The starting design is a 120-residue nanobody that lies against a largely helical face of a DUF4157 domain-containing protein from Sulfurifustis variabilis. Every structure and outcome here comes from computer modelling, with no laboratory measurement of binding. Residues are numbered sequentially along each chain, not by an antibody scheme.

Target: MRLLSAAEKEVFREATGRDAPGCVVQRWPWWWRDFRGLALGTVILVKDDSDRALVCHEAVHVAQFLADPVRFWFRYVAELARAGYVRNRYEREAAAVEAAARDIVTPPPGRS

Starting nanobody: QVQLQESGGGLVQAGGSLRLSCAASGSIRDIFLMGWYRQAPGKQRELVAHSDDDGKTTYADSVKGRFTISRDNAKNTVYLQMNSLKPEDTAVYYCNAFPYTEEEGYHAYWGQGTQVTVSS

Structure prediction before any mutation:
Amino acid sequence: MRLLSAAEKEVFREATGRDAPGCVVQRWPWWWRDFRGLALGTVILVKDDSDRALVCHEAVHVAQFLADPVRFWFRYVAELARAGYVRNRYEREAAAVEAAARDIVTPPPGRS
Amino acid sequence: QVQLQESGGGLVQAGGSLRLSCAASGSIRDIFLMGWYRQAPGKQRELVAHSDDDGKTTYADSVKGRFTISRDNAKNTVYLQMNSLKPEDTAVYYCNAFPYTEEEGYHAYWGQGTQVTVSS
């Protein structure tokens, strides 16, 4: 288990305009084929903790939890029931941050 | 596929204003986020502002109160009104969008960038 690195915090701020939440990162082994990562409150479980964009994705869920820890899980499940996983607003927010962070860390060809 | 076309950059004196535009085109079902990032020489690209499909806006702290993002969903176009410009705002401004297409699902797209230069 470790805290977010300075590099991870910087990428999060660059992608979101906000400071990264306080959270702990734990690498979780390969037998979780269906999941790249998971956030449980302030704990991030990721398959590849060297993937800074994936860590940013899960850090968004930590921030969502911290904004309303009493009600977040209820709201997440309600959104999942309403819109399904792909269109769940919490997952769309995290996916958008991951996409931006990935392009910041590894810019596409022909871009600075 | 989705293309983003930016316009509206240029040279302006400190305290001046510019308005950036970005139009998205292609096989788009909806767009979750549209917004702007900027990259100054020697720095990493950073968020300036974005707007989601519910009208929620987010601004970087350095631009709050000076920049306003707005979005025309009928035209798939986002605008950035930049007022009270400072030399520190000098950068290449990149349009960013997170649209849904049937072939790719949600996927991030970037414009080619437009230069904004604020002289002192």

The binder's Asp30, Asp53 and Asp54 form salt bridges with target Arg87, Arg92 and Arg89, respectively. Its Phe32, Leu33, Phe98 and Tyr106 lie along the target helix that carries Arg92, Ala95, Ala96 and Ala99. The framework meets target Glu14 to Thr16, and its Trp110 hydrogen-bonds to target Asp103. Each variant is made from, and compared with, the best design so far, called the parent sequence.

In CDR1, Asp30 pairs with target Arg87, and Phe32 rests against target Arg92, Glu93 and Ala96. What does p.Asp30Gln + p.Phe32Lys do?

Prediction: Computed binding goes down sharply, and the model cannot place the binder reliably. Losing an acid and adding a lysine probably suits this arginine-rich patch poorly, though the two mutations cannot be judged separately.

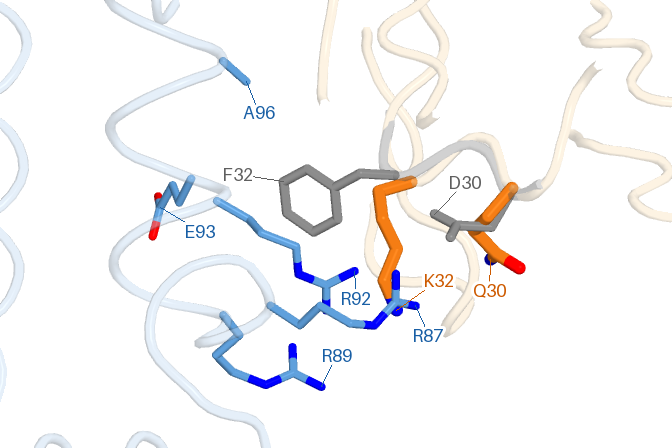
The p.Asp30Gln + p.Phe32Lys variant laid onto the parent's pose near target Arg87, Arg92 and Glu93, with old side chains gray, new ones orange and target residues blue. Dashes in these pictures mark polar contacts in a single prediction; the text counts only contacts that most of the models share.

Asp53 in CDR2 forms a salt bridge with target Arg92. How does p.Asp53Pro fare?

Prediction: Computed binding goes far down, with no dependable pose. Proline removes the charge and restricts the backbone, and either could be responsible.

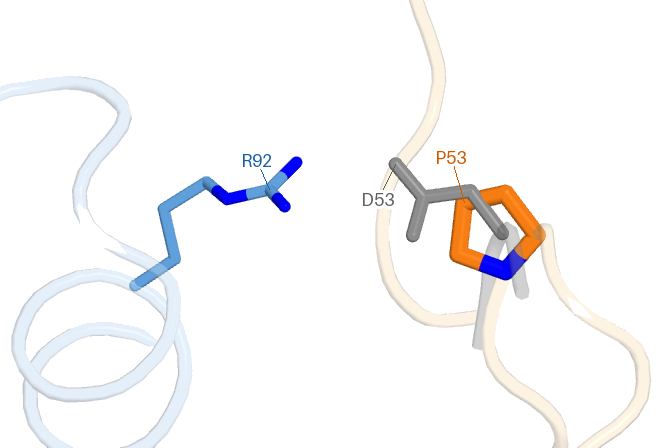
The p.Asp53Pro variant laid onto the parent's pose, beside target Arg92.

Phe98 in CDR3 covers target Ala95, Ala96 and Ala99. What follows from the larger ring of p.Phe98Trp?

Prediction: There is a large fall in computed binding, and the pose becomes uncertain. Alanines make a shallow surface close to the helix backbone, which may leave no room for an indole here.

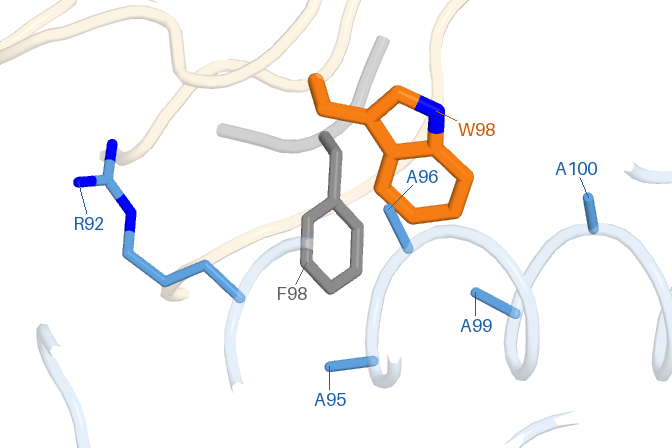
The p.Phe98Trp mutation beside target Arg92, Ala95, Ala96 and Ala99.

Ala108 in CDR3 only grazes target Ala99 and Asp103. What is the effect of p.Ala108His?

Prediction: Computed binding goes up, and this variant becomes the parent sequence. His108 lies against target Ala96, Ala99 and Ala100 and hydrogen-bonds to the Ala96 backbone, apparently filling space that alanine left empty. Elsewhere, binder Asp53 switches from target Arg92 to Arg89, which binder Asp52 also engages, while binder Leu33 eases away from target Ala96.

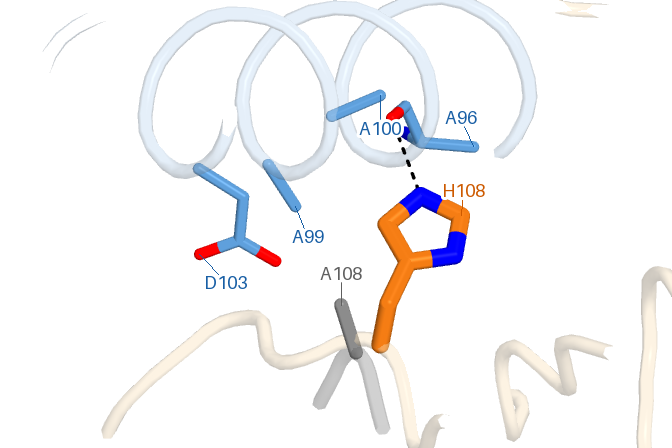
The p.Ala108His mutation with target Ala96, Ala99, Ala100 and Asp103.

With binder Asp53 now paired to target Arg89, what happens with p.Asp53Leu?

Prediction: Down goes computed binding, by a wide margin, and no trustworthy pose emerges. Leucine is near aspartate in size but uncharged, which suggests that the carboxylate matters.

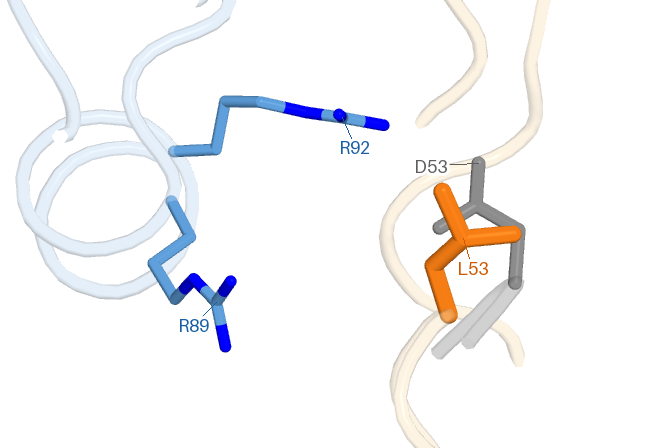
The p.Asp53Leu mutation near target Arg89 and Arg92.

Thr58 in CDR2 just brushes target Thr16 and Arg18, while Glu102 in CDR3 has no lasting contact. What comes of p.Thr58Asn + p.Glu102Asp?

Prediction: The pair sends computed binding up, and both mutations enter the parent sequence. Asn58 hydrogen-bonds to target Arg18 and the Thr16 backbone, as suits an amide that can both donate and accept. Asp102 stays clear of the target, so Asn58 is the likelier cause, although it is not tested alone.

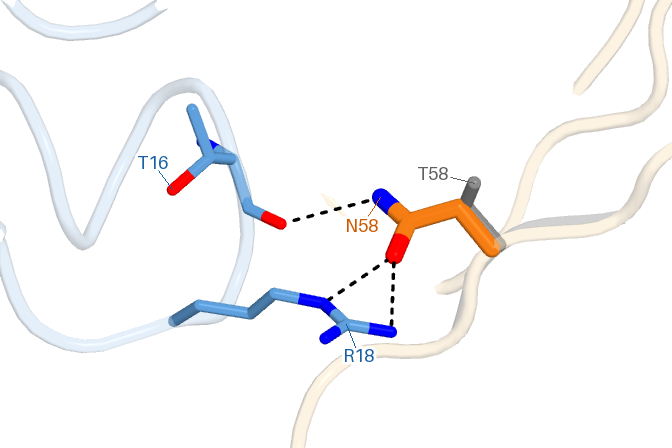
The p.Thr58Asn mutation with target Thr16 and Arg18.

Binder Phe32 now lies against target Arg89, Arg92 and Glu93. How does an acid do there, in p.Phe32Asp?

Prediction: Computed binding goes down steeply, and the binder's placement is unreliable. Despite the nearby arginines, this position seems to need a ring against their long side chains. Aspartate may also be repelled by target Glu93.

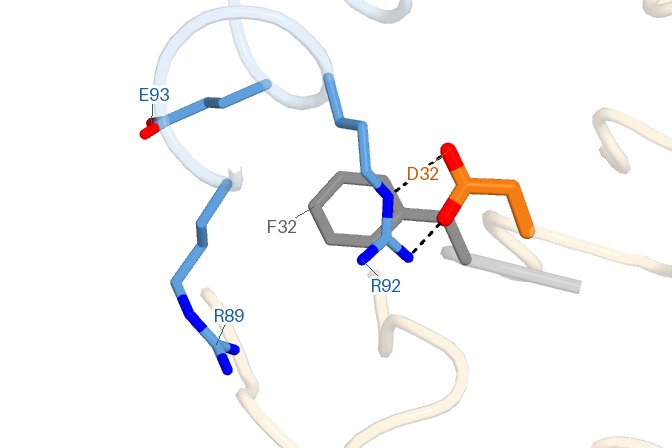
The p.Phe32Asp mutation among target Arg89, Arg92 and Glu93.

Binder Phe98 now touches target Arg92 as well as Ala95, Ala96 and Ala99. What does the smaller side chain of p.Phe98Val bring?

Prediction: It takes computed binding far down, leaving no credible pose. Valine is presumably too short to span the patch, so a smaller residue fits no better than the larger tryptophan.

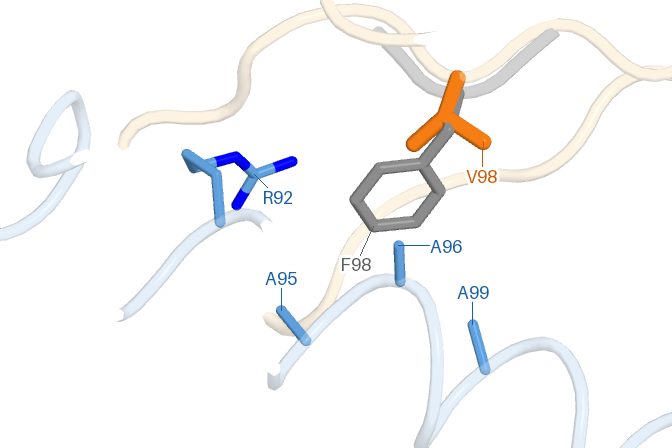
The p.Phe98Val variant laid onto the parent's pose, with target Arg92, Ala95, Ala96 and Ala99.

The backbone of Pro99 in CDR3 hydrogen-bonds to target Arg92. What results from p.Pro99Lys?

Prediction: Computed binding goes down. Lys99 makes no persistent contact, binder Phe32 loses target Arg89 and Glu93, and binder Asp53 swings back to target Arg92. New contacts with target Val86 do not make up for this. Proline's rigidity probably holds the loop where its carbonyl can meet the arginine.

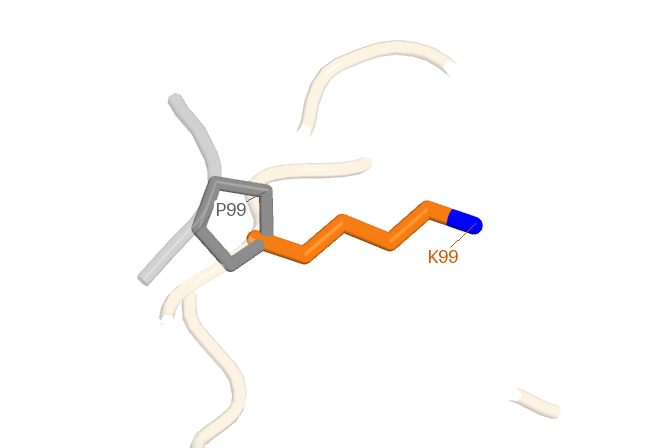
The p.Pro99Lys mutation, with no target residue close enough to be drawn.

Binder Phe32 meets target Arg89, Arg92 and Glu93, and the Pro99 backbone bonds to that same Arg92. What about p.Phe32Trp + p.Pro99Gly?

Prediction: Computed binding goes a long way down, and the binder adopts a different pose. Trp32 keeps only target Arg92, and Gly99 has no stable contact. A bulkier ring, a looser loop or both could explain the shift.

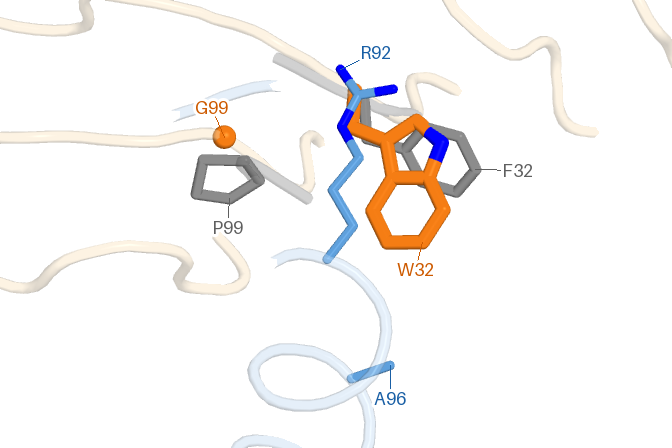
The p.Phe32Trp + p.Pro99Gly variant with the parent laid onto its pose, near target Arg92 and Ala96.

Binder Asp53 pairs with target Arg89. Tyr100 in CDR3 lies against target Arg87 and Arg92, bonding to the latter through its backbone. How does p.Asp53Gly + p.Tyr100Leu compare?

Prediction: The drop in computed binding is large. Gly53 loses touch with the target, and Leu100 merely skims target Arg87. The salt bridges of binder Asp30 and Asp52 also vanish, suggesting that the contacts around these arginines support one another.

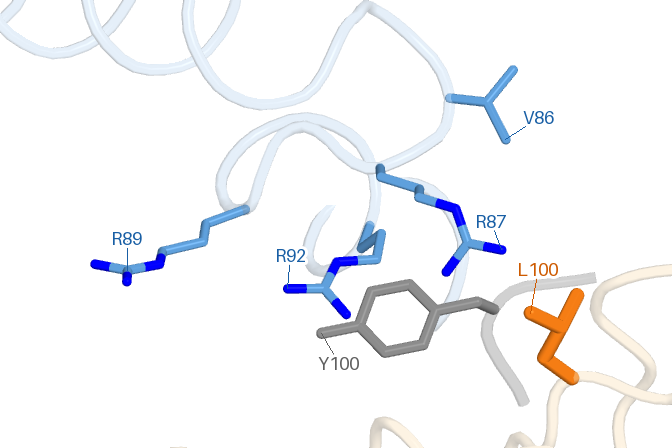
The p.Tyr100Leu mutation with target Val86, Arg87, Arg89 and Arg92.

Asp52 in CDR2 forms a salt bridge with target Arg89, an arginine that binder Phe32 touches along with Arg92 and Glu93. Where does p.Phe32Trp + p.Asp52Tyr lead?

Prediction: Computed binding goes down heavily, and the model settles on no reliable arrangement. Two larger rings may crowd target Arg89 while removing an acidic partner, but neither mutation is isolated.

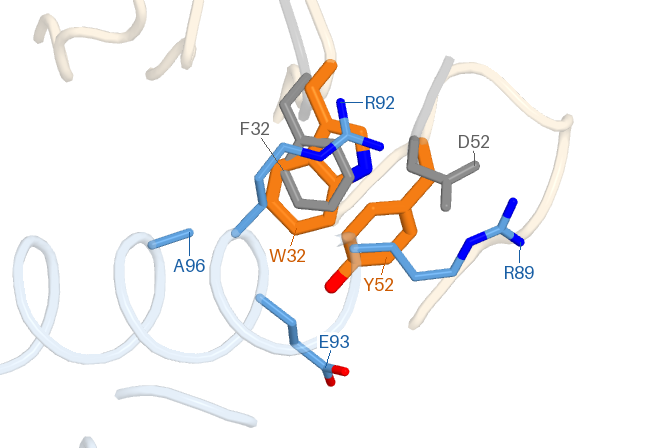
The p.Phe32Trp + p.Asp52Tyr mutations near target Arg89, Arg92, Glu93 and Ala96.

Binder Asp53 engages target Arg89, and binder Tyr100 contacts target Arg87 and Arg92. What do the neutral polar residues of p.Asp53Gln + p.Tyr100Thr do?

Prediction: They bring computed binding down. Gln53 hydrogen-bonds to target Arg92 and Thr100 touches it, but binder Phe32, Asp52 and Asp54 each lose a contact with target Arg89. These polar residues apparently cannot replace the charge and the ring together.

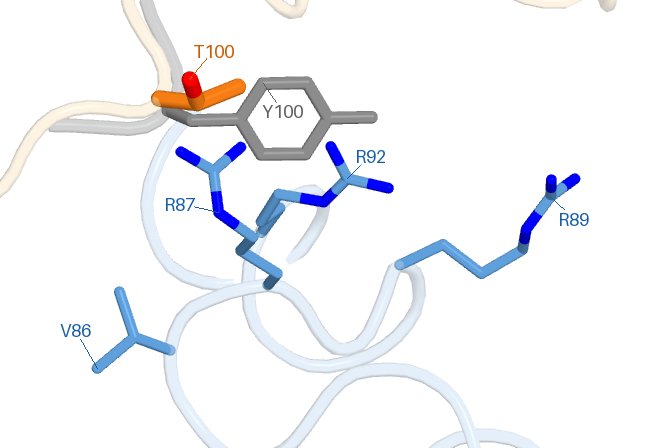
The p.Tyr100Thr mutation with target Val86, Arg87, Arg89 and Arg92.

Binder Phe98 spans target Arg92, Ala95, Ala96 and Ala99. What is the result of a flexible hydrophobic chain, in p.Phe98Met?

Prediction: Computed binding goes down drastically, without a convincing pose. Taken with tryptophan and valine, this implies a need for phenylalanine's flat shape and size, beyond hydrophobicity alone.

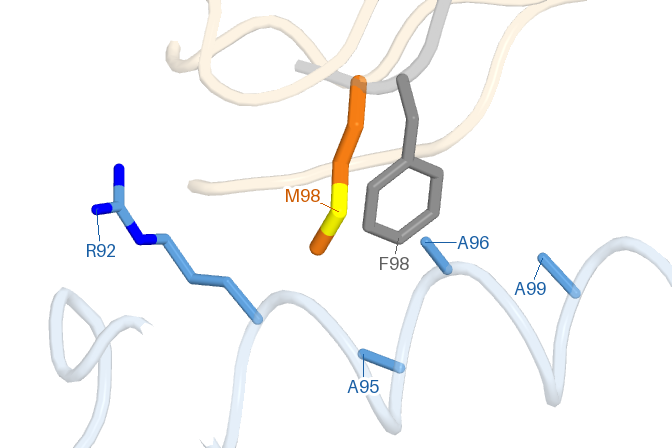
The p.Phe98Met mutation with target Arg92, Ala95, Ala96 and Ala99.

Leu33 in CDR1 hardly reaches target Ala96, and Tyr106 in CDR3 rests on target Arg92. How does p.Leu33Lys + p.Tyr106His turn out?

Prediction: Computed binding ends up far down. Yet Lys33 lies against target Ala96, and His106 hydrogen-bonds to target Arg92 and touches Ala95, so the contacts do not explain the loss. Placing a charge against the alanine surface is one possible cost.

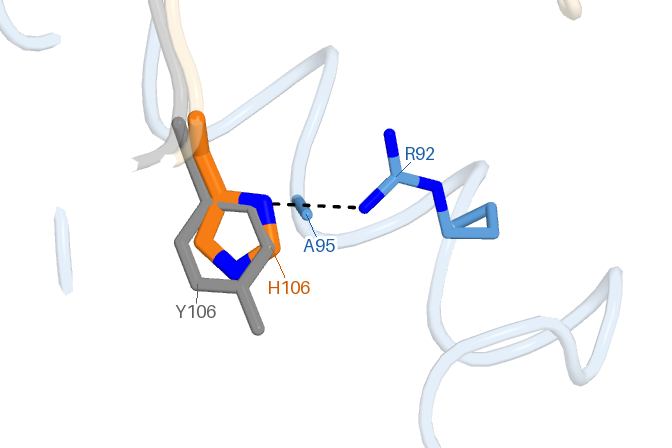
The p.Tyr106His mutation with target Arg92 and Ala95.

Arg29 in CDR1 has no regular contact with the target, while binder Asp52 pairs with target Arg89. What does p.Arg29Pro + p.Asp52Glu give?

Prediction: Computed binding goes up, and both mutations pass into the parent sequence. Glu52 keeps the salt bridge and also touches target Glu93, despite their like charges. Pro29 remains off the target. The longer acid may reach better, or proline may stiffen CDR1 while removing a positive charge, and their shares are unknown.

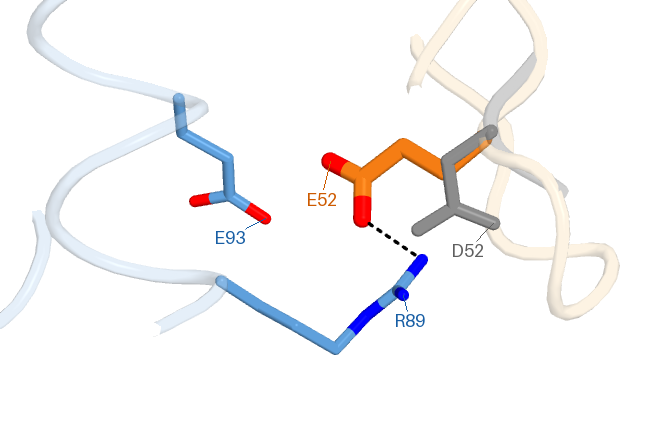
The p.Asp52Glu mutation with target Arg89 and Glu93.

Binder Leu33 is still only faintly in touch with target Ala96, and the binder's Pro99 backbone bonds to target Arg92. What happens with p.Leu33Trp + p.Pro99Tyr?

Prediction: This pair moves computed binding down. Trp33 reaches target Ala96, but Tyr99 holds no contact. As with Lys99, binder Phe32 leaves target Arg89 and Glu93, and binder Asp53 pairs with target Arg92. The resemblance points to the missing proline, though Trp33 may contribute.

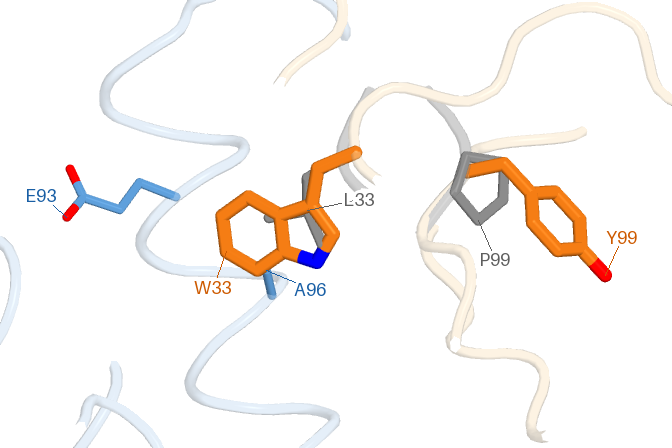
The p.Leu33Trp + p.Pro99Tyr mutations near target Glu93 and Ala96.

The best design overall carries p.Arg29Pro + p.Asp52Glu + p.Thr58Asn + p.Glu102Asp + p.Ala108His. Its computed binding is far above that of the starting design, and its interface is modelled with confidence.

Final nanobody: QVQLQESGGGLVQAGGSLRLSCAASGSIPDIFLMGWYRQAPGKQRELVAHSEDDGKTNYADSVKGRFTISRDNAKNTVYLQMNSLKPEDTAVYYCNAFPYTDEEGYHHYWGQGTQVTVSS

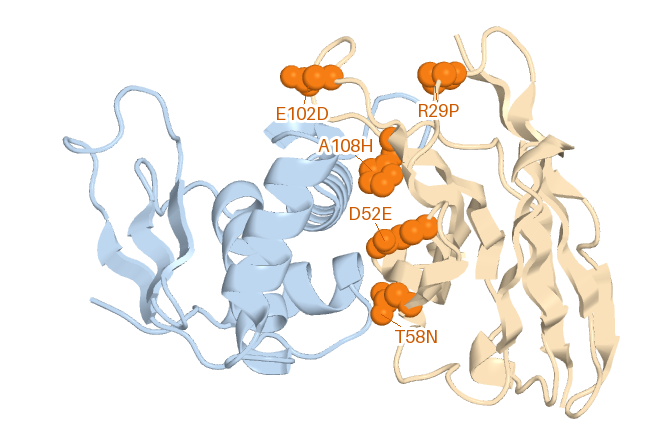
The whole final complex, with the target pale blue, the binder pale orange and side chains that differ from the start as orange spheres.

For the target's Arg87, Arg89 and Arg92, the predictions favor a mix of acids and aromatic rings. Binder Asp30 pairs with the first arginine, and binder Glu52, Asp53 and Asp54 gather around the second. Binder Phe32 and Tyr100 lie along the arginine side chains, with Pro99 presenting its backbone to target Arg92.

On the target's alanine-rich helix face, the predictions favor closely fitted rings, namely phenylalanine at binder position 98 and histidine at 108. Toward the edges, binder Asn58 supplies hydrogen bonds to target Thr16 and Arg18, while the unchanged framework holds target Glu14, Ala15 and Asp103.

The changes to avoid, by these predictions, are removing the charge at binder position 53, replacing Phe32, Phe98 or Pro99, and probably shrinking Tyr100 or introducing lysine at 32 or 33, although those last changes appear only in pairs. Predicted gains come from variants that extend a marginal contact or lengthen an acid while keeping the central rings and charges.